# Mutational analysis of a minibinder against the ATP synthase delta subunit

The target was the delta subunit of a fungal mitochondrial ATP synthase, part of the enzyme's central stalk. The site comprised a partly hydrophobic surface of strands and loops, bordered by a helix rich in glutamate.

Target sequence: MNSLRIARAALRVRPAVARMAVQRRTYADAVPDKINLSLSLPHQSIYKSQDVVQVNIPAESGDMGVLANHVPSIEQLKPGVLEIIEESGSKQYFLSGGFAVVQPNSHLSINAVEGYPLEDFSVDAVKSQLAEAQKVASGSGSEREIAEAKIEIEVLESLQAVLK

Starting binder, a helical protein of 92 residues: GERVEKAEELIAEIFDKFGGLLRRFLRRLRLRRRDGDDDDDDDDGDILRRIRRFLEQLADDILAVFPQDERPAVAEVLDALIQEVMAALRNA

Predicted starting complex, target first:
């Protein structure tokens, strides 16, 4: 990670906050009333170019709904619930974090590091894992172990809040 | 242009944060393999290859946001960032 600045050495232009607006050049107008979703994890693809009604993403900038004709943007995702609204119903996945890219042609690509159906989690298991992470974070382990535990706490607290 | 420069800083920020999440994922995946779950038929090398493909897919998704005349410059930045993230993961 330390060397990631090589590609950035060029300039100190003030960054766009957490999203990029794409200039009006060429994009698909008159798109359908559905958004095309691809949801990928490093080891599997959960949605492969499937049309859905709306996707609610847990963006760092705030929870946001993505529908057809949403402006192009790049959003960092915080730990939280991804809700996918289909005509037949909705599905909820808990994501540990990731990125969502809204493309110009009403395509939404979500790349998450981990994601599981929300119903797969046990409240008791989450409580137990959270207690263990808290012990590690407040303990005398290495700086790396403590930092990893703090990331784990953030993920597990978010999960606990949505499972109540 | 100036869009590429602004995008470069945002993209680098994204890949920095992704690196931390991926390191956490690798640690949890190794713990799950010890439990004998339906985790995969892979070793550490296969996991790193899957992560690289995942980052390449992310890069392709990001590129689609840019006009075609800007994509080569953005792709060069993305490629460099992917290489840096993969190097860091191999050292973890």
């Amino acid at each position: 990670m330390n060397s990631l600045r090589i590609a950035r050495a060029a300039l100190r232009v003030r960054p766009a906050v957490a999203r990029m607006a794409v200039q009006r050049r060429t994009y698909a107008d008159a798109v359908p009333d559905k958004i095309n979703l691809s949801l990928s994890l490093p080891h599997q693809s959960i949605y492969k170019s499937q049309d859905v009604v709306q996707v609610n993403i847990p963006a760092e900038s705030g929870d946001m709904g993505v529908l057809a004709n949403h402006v192009p943007s790049i959003e960092q995702l915080k730990p939280g619930v991804l809700e996918i609204i289909e005509e037949s119903g909705s599905k909820q996945y808990f994501l540990s974090g990731g990125f969502a890219v809204v493309q110009p042609n009403s395509h939404l690509s979500i790349n998450a590091v981990e994601g599981y159906p929300l119903e797969d989690f046990s409240v008791d298991a989450v409580k137990s894992q959270l207690a263990e992470a808290q012990k590690v974070a407040s303990g005398s382990g290495s700086e790396r172990e403590i930092a990893e535990a703090k990331i784990e706490i953030e993920v597990l607290e978010s999960l606990q809040a949505v499972l109540k | 242009g100036e869009r590429v420069e602004k995008a470069e800083e945002l993209i680098a920020e994204i890949f920095d944060k992704f690196g931390g999440l991926l390191r956490r994922f690798l640690r949890r995946l190794r713990l799950r393999r010890r439990d004998g779950d339906d985790d995969d038929d892979d070793d550490d090398g296969d996991i790193l290859r899957r992560i690289r493909r995942f980052l390449e897919q992310l890069a392709d998704d990001i590129l689609a946001v840019f006009p075609q005349d800007e994509r080569p410059a953005v792709a060069e930045v993305l490629d460099a960032l992917i290489q840096e993230v993969m190097a860091a993961l191999r050292n973890a």

All structures and effects on binding were computed, not measured. Each step mutated the best binder so far, called the parent, and was compared with it.

## 1. Positions 7, 8 and 62

Alanine 7 to valine, glutamate 8 to aspartate and isoleucine 62 to serine were together predicted to weaken binding, and were discarded. The mutant could not be placed reliably on the target. Ala7 and Glu8 had made little or no contact, whereas Ile62 had packed against target Ile74. A small, polar serine may have given up that hydrophobic contact, although it was not tested alone.

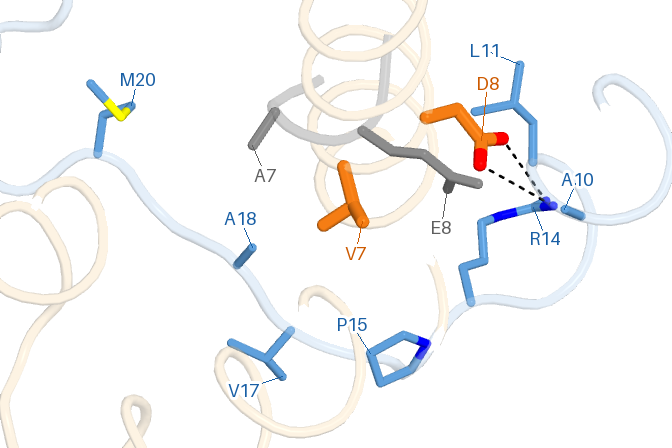
Glutamate 8 to aspartate and alanine 7 to valine near target Ala10, Leu11 and Arg14, with old side chains gray, new ones orange and target residues blue. These views use one predicted model apiece and draw its polar contacts as dashes; the description keeps to bonds found in a majority of the models.

## 2. Position 24

Arginine 24 to tyrosine scored level with the parent and was not kept. Arg24 had formed salt bridges with target Glu114 and Glu152; the neutral ring instead lay against target Ile151. The binder shifted, and its Phe18 and Leu22 lost contact with target Val113. The new packing may have offset these losses.

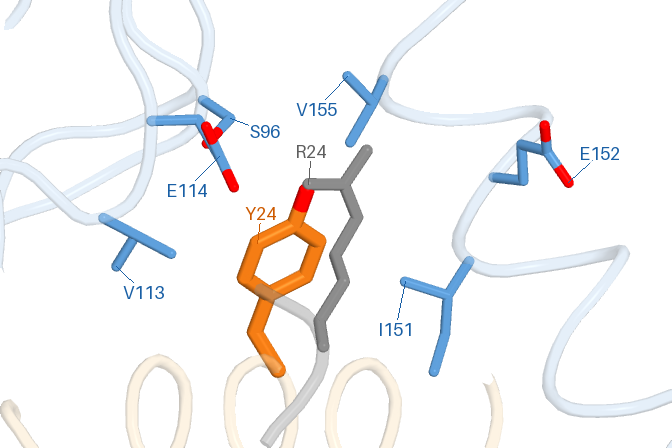
Arginine 24 to tyrosine, with target Glu114, Ile151 and Glu152.

## 3. Positions 21, 22 and 27

Leucine 21 to valine, leucine 22 to alanine and arginine 27 to glutamine left the modelled interaction about unchanged, and the parent was retained. Both leucines had touched target Val113, and Arg27 had paired with target Glu148. The mutant's placement was uncertain, so the result was weak evidence that these contacts were dispensable.

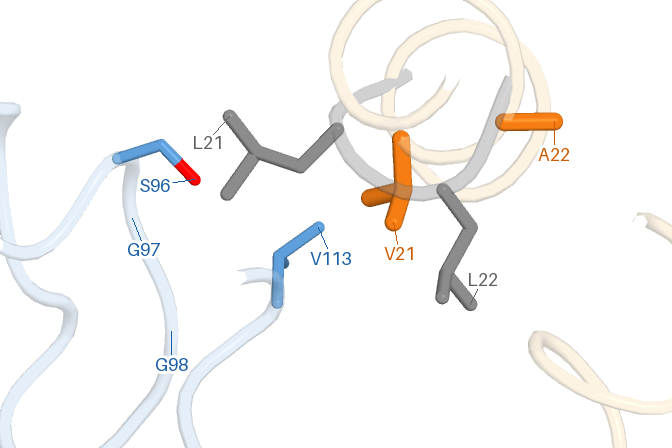
Leucine 21 to valine and leucine 22 to alanine, with target Gly97, Gly98 and Val113.

## 4. Position 10

Leucine 10 to arginine was predicted to bind more tightly and became the parent. Leu10, in the first helix, had no consistent target contact. In a shifted complex, the arginine hydrogen-bonded to the backbone of target Ile74. Its length and polar tip probably let it reach a partner unavailable to leucine.

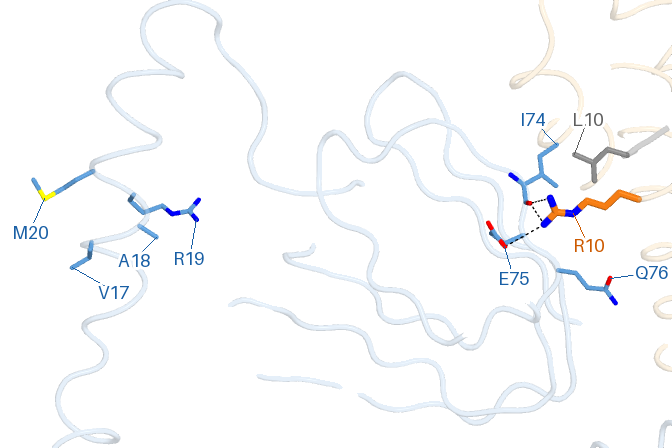
Leucine 10 to arginine, with target Ile74, Glu75 and Gln76.

## 5. Positions 18 and 50

Phenylalanine 18 to methionine with arginine 50 to aspartate scored far above the parent, and both were carried forward. The binder moved, and Met18 kept the contacts with target Gly98 and Phe99 but not Val113. Position 50, in the second helix, only grazed target Pro42 and His43 before and after. Replacing a rigid ring with a flexible chain may have eased the fit, but the contacts did not explain so large a gain or assign it to either mutation.

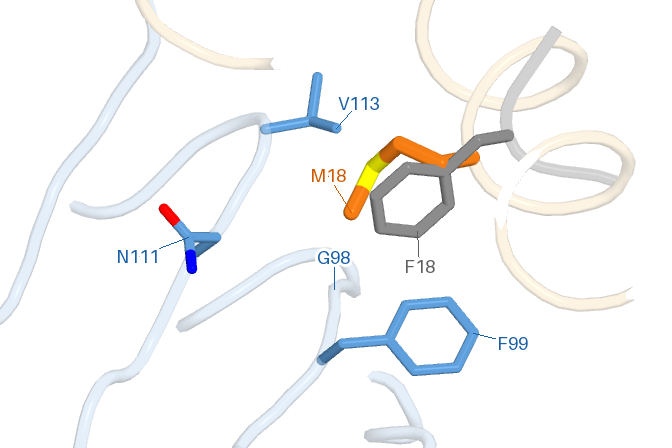
Phenylalanine 18 to methionine near target Gly98, Phe99 and Val113, with the old binder overlaid on the new pose.

## 6. Position 71

Arginine 71 to tyrosine was predicted to be harmless but no help, and was not adopted. Although the binder shifted, neither side chain at this third-helix position engaged the target consistently.

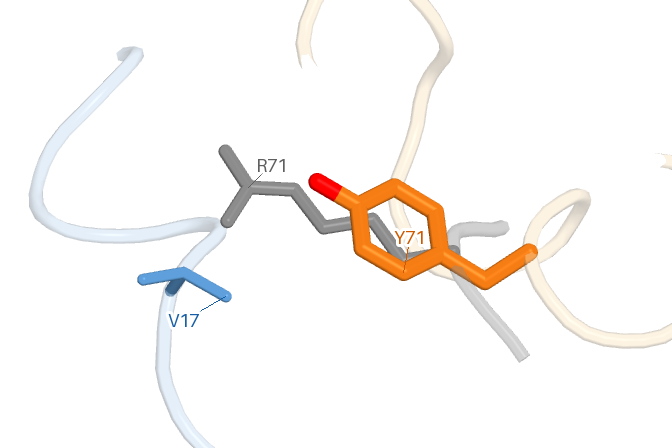
Arginine 71 to tyrosine, with target Val17.

## 7. Positions 9 and 18

The calculation favored glutamate 9 to alanine combined with methionine 18 to alanine, giving a new parent. Position 9 remained outside the interface. Ala18 still touched target Phe99 but no longer Gly98. As the binder resettled, its Asp50 packed against target Pro42, while its Phe54 and Leu58 lost contact with target Leu41 and Asn111, respectively. Less bulk at position 18 may have seated the helix better, though this step did not separate the mutations.

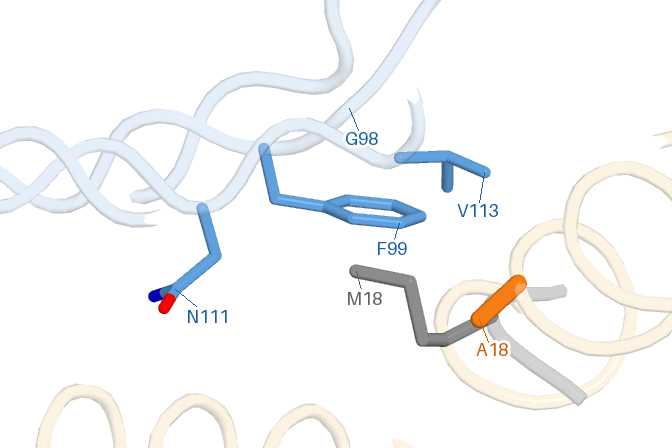
Methionine 18 to alanine, with target Gly98, Phe99 and Val113.

## 8. Positions 14, 50 and 54

With isoleucine 14 to glutamine, aspartate 50 to asparagine and phenylalanine 54 to methionine, the modelled interaction became much weaker. None was kept, and no dependable complex emerged. Ile14 had rested on target Phe99, Asp50 on target Pro42 and His43, and Phe54 on target Pro42, Asn111, Ala112 and Val113. Adding polarity beside Phe99 and removing a broadly packed ring were both plausible causes.

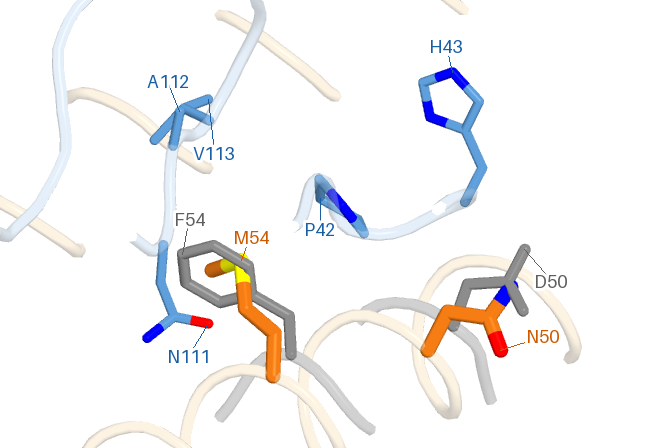
Phenylalanine 54 to methionine and aspartate 50 to asparagine, with target Pro42, His43, Asn111 and Val113.

## 9. Positions 17, 46 and 61

Lysine 17 to arginine, aspartate 46 to glutamate and aspartate 61 to asparagine were jointly predicted to be helpful, and all entered the parent. Lys17 had touched target Gln76; Arg17 also lay against target Phe99 and formed a salt bridge with target Glu154. Position 46 stayed clear of the target. Asn61 preserved the packing on target Val101 and Ser109, the backbone hydrogen bond with Gln103 and the hydrogen bond to Asn111, but lost the one to Ser109. Elsewhere, binder Arg24 gained a salt bridge with target Glu114. Arginine's broad, charged end offered a plausible explanation at position 17, but its effect was not isolated.

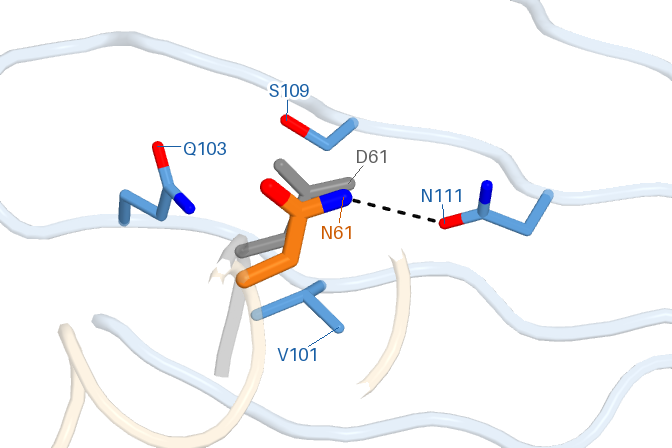
Aspartate 61 to asparagine, with target Val101, Gln103, Ser109 and Asn111.

## 10. Position 25

Phenylalanine 25 to tyrosine made no appreciable difference to predicted binding, so the parent stood. Both rings packed against target Pro42, Val113 and Glu114, and the added hydroxyl found no new partner. Binder Phe54 lost its contact with target Leu41 at no evident cost.

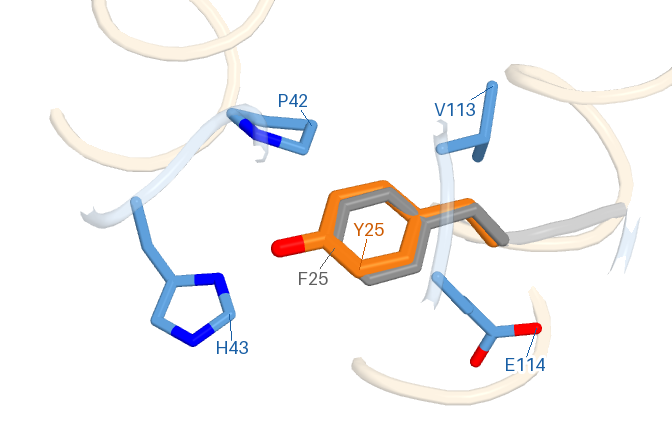
Phenylalanine 25 to tyrosine, with target Pro42, Val113 and Glu114.

## 11. Positions 57 and 69

Glutamine 57 to glutamate plus aspartate 69 to glutamate scored about the same as the parent and was set aside. Gln57 had only brushed target Ser40 and Asn111, whereas Glu57 hydrogen-bonded to Ser40. Position 69 made no lasting contact in either form. The new bond may merely have replaced interactions with water.

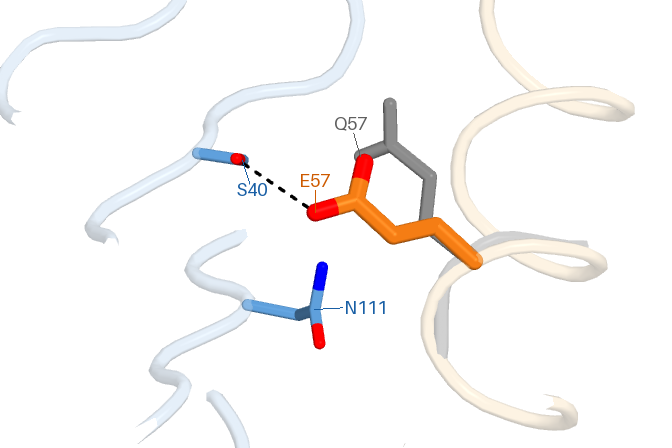
Glutamine 57 to glutamate, with target Ser40 and Asn111.

## 12. Position 32

The calculation was indifferent to arginine 32 to serine, which was not retained. Neither residue held a target contact, suggesting that the charge at this point on the first helix contributed little.

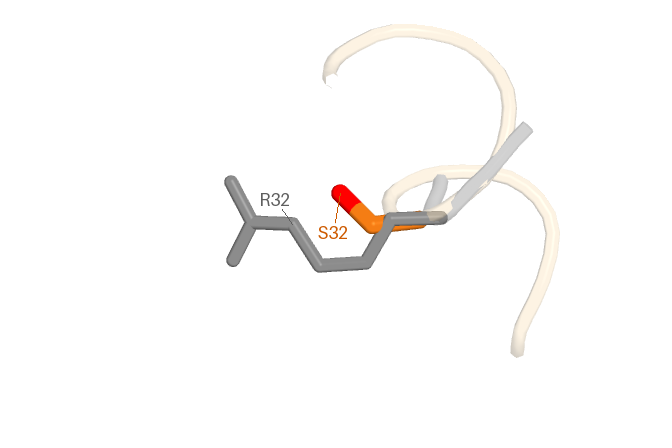
Arginine 32 to serine, with no target residue close enough to be drawn.

## 13. Positions 27 and 61

Arginine 27 to phenylalanine with asparagine 61 to alanine was strongly disfavored by the calculation and was dropped. Phe27 exchanged the salt bridge with target Glu148 for packing on target Ile151. Ala61 kept its contacts with target Val101 and Gln103 but, being short and nonpolar, lost Ser109 and the hydrogen bond to Asn111. The binder shifted, and its Arg17 separated from target Phe99 and Glu154. The lost polar interactions probably mattered, but neither mutation could be blamed alone.

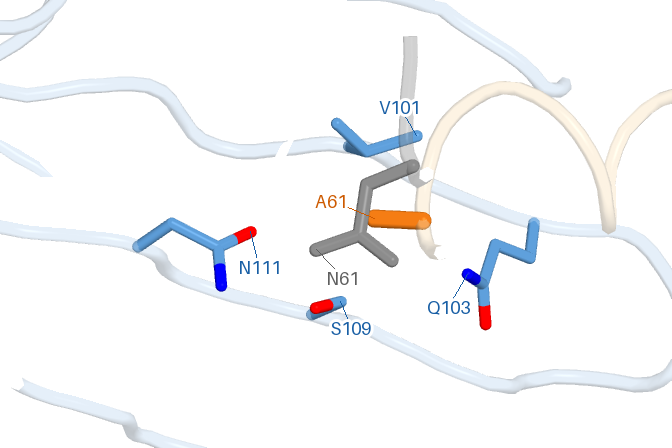
Asparagine 61 to alanine, with target Val101, Gln103, Ser109 and Asn111.

## 14. Positions 21 and 61

The mutant carrying leucine 21 to valine and asparagine 61 to histidine was predicted to bind much more weakly, leaving the parent in place. Val21 touched target Val113 but no longer reached Gly97. His61 reproduced the asparagine's contacts, yet the binder moved and its Arg17 again lost target Glu154. The bulkier histidine may have disturbed the fit. Valine could also have contributed, although it had been part of the neutral, uncertain result in step 3.

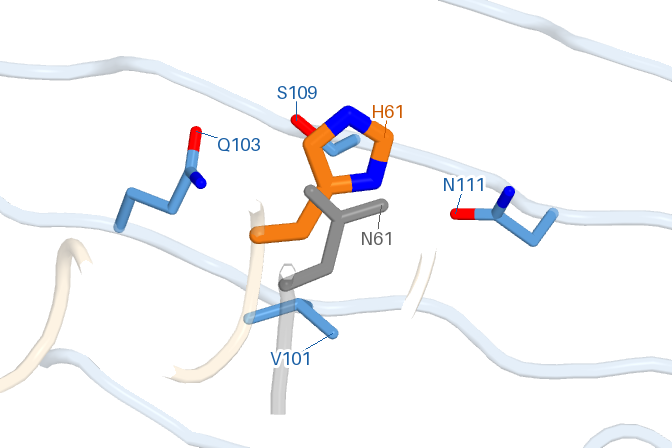
Asparagine 61 to histidine, with target Val101, Gln103, Ser109 and Asn111.

## 15. Position 18

Alanine 18 to methionine scored below the parent and was rejected. The longer side chain touched target Gly98 and Val113 instead of Phe99, while binder Arg17 lost its packing on target Gln76 and Phe99. This single reversal supported the inference from step 7 that a small residue let the helix sit better.

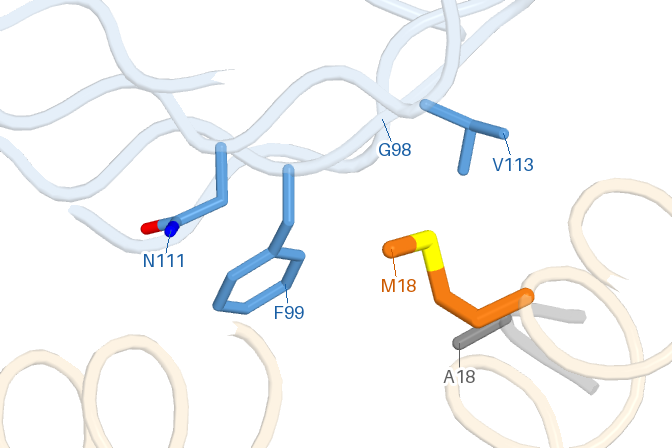
Alanine 18 to methionine, with target Gly98, Phe99 and Val113.

## Final design and requirements of the site

The best design was that of step 9, which scored far above the start and had a confidently predicted interface. It differed from the start by Ala9, Arg10, Arg17, Ala18, Glu46, Asp50 and Asn61, although Arg10 was no longer among the main contacts.

Final sequence: GERVEKAEARIAEIFDRAGGLLRRFLRRLRLRRRDGDDDDDDDDGEILRDIRRFLEQLADNILAVFPQDERPAVAEVLDALIQEVMAALRNA

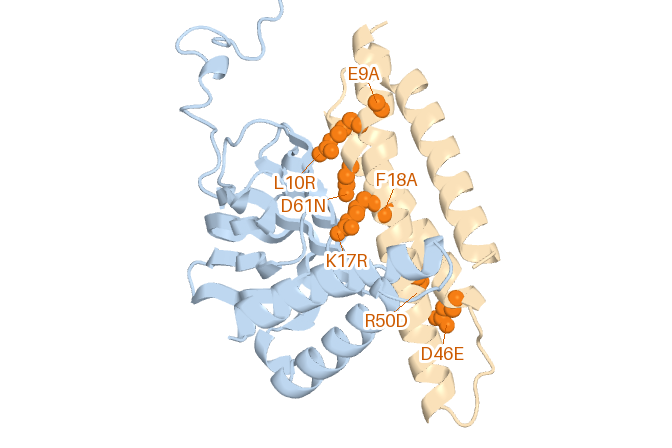
The final complex, with the target pale blue, the binder pale orange and side chains that differ from the start as orange spheres.

The predictions favored a hydrophobic center edged with positive charge. Binder Ile14, Ala18 and Leu58 covered target Phe99; binder Leu21, Leu22, Phe25 and Phe54 surrounded target Val113; and binder Ile62 and Val65 met target Ile74. Arginines at binder positions 17, 23, 24, 27 and 28 paired with target Glu114, Glu148, Glu152 and Glu154, although tyrosine had been tolerated at 24, as at 25. The calculations preferred a small residue at binder position 18 and accommodated a compact hydrogen-bonding one at 61, facing target Asn111.

They argued against restoring methionine at 18. They also disfavored combinations that placed polar residues at 14 or 62, removed the ring at 54 or the charge at 27, or put alanine or histidine at 61, though none of those mutations was tested alone.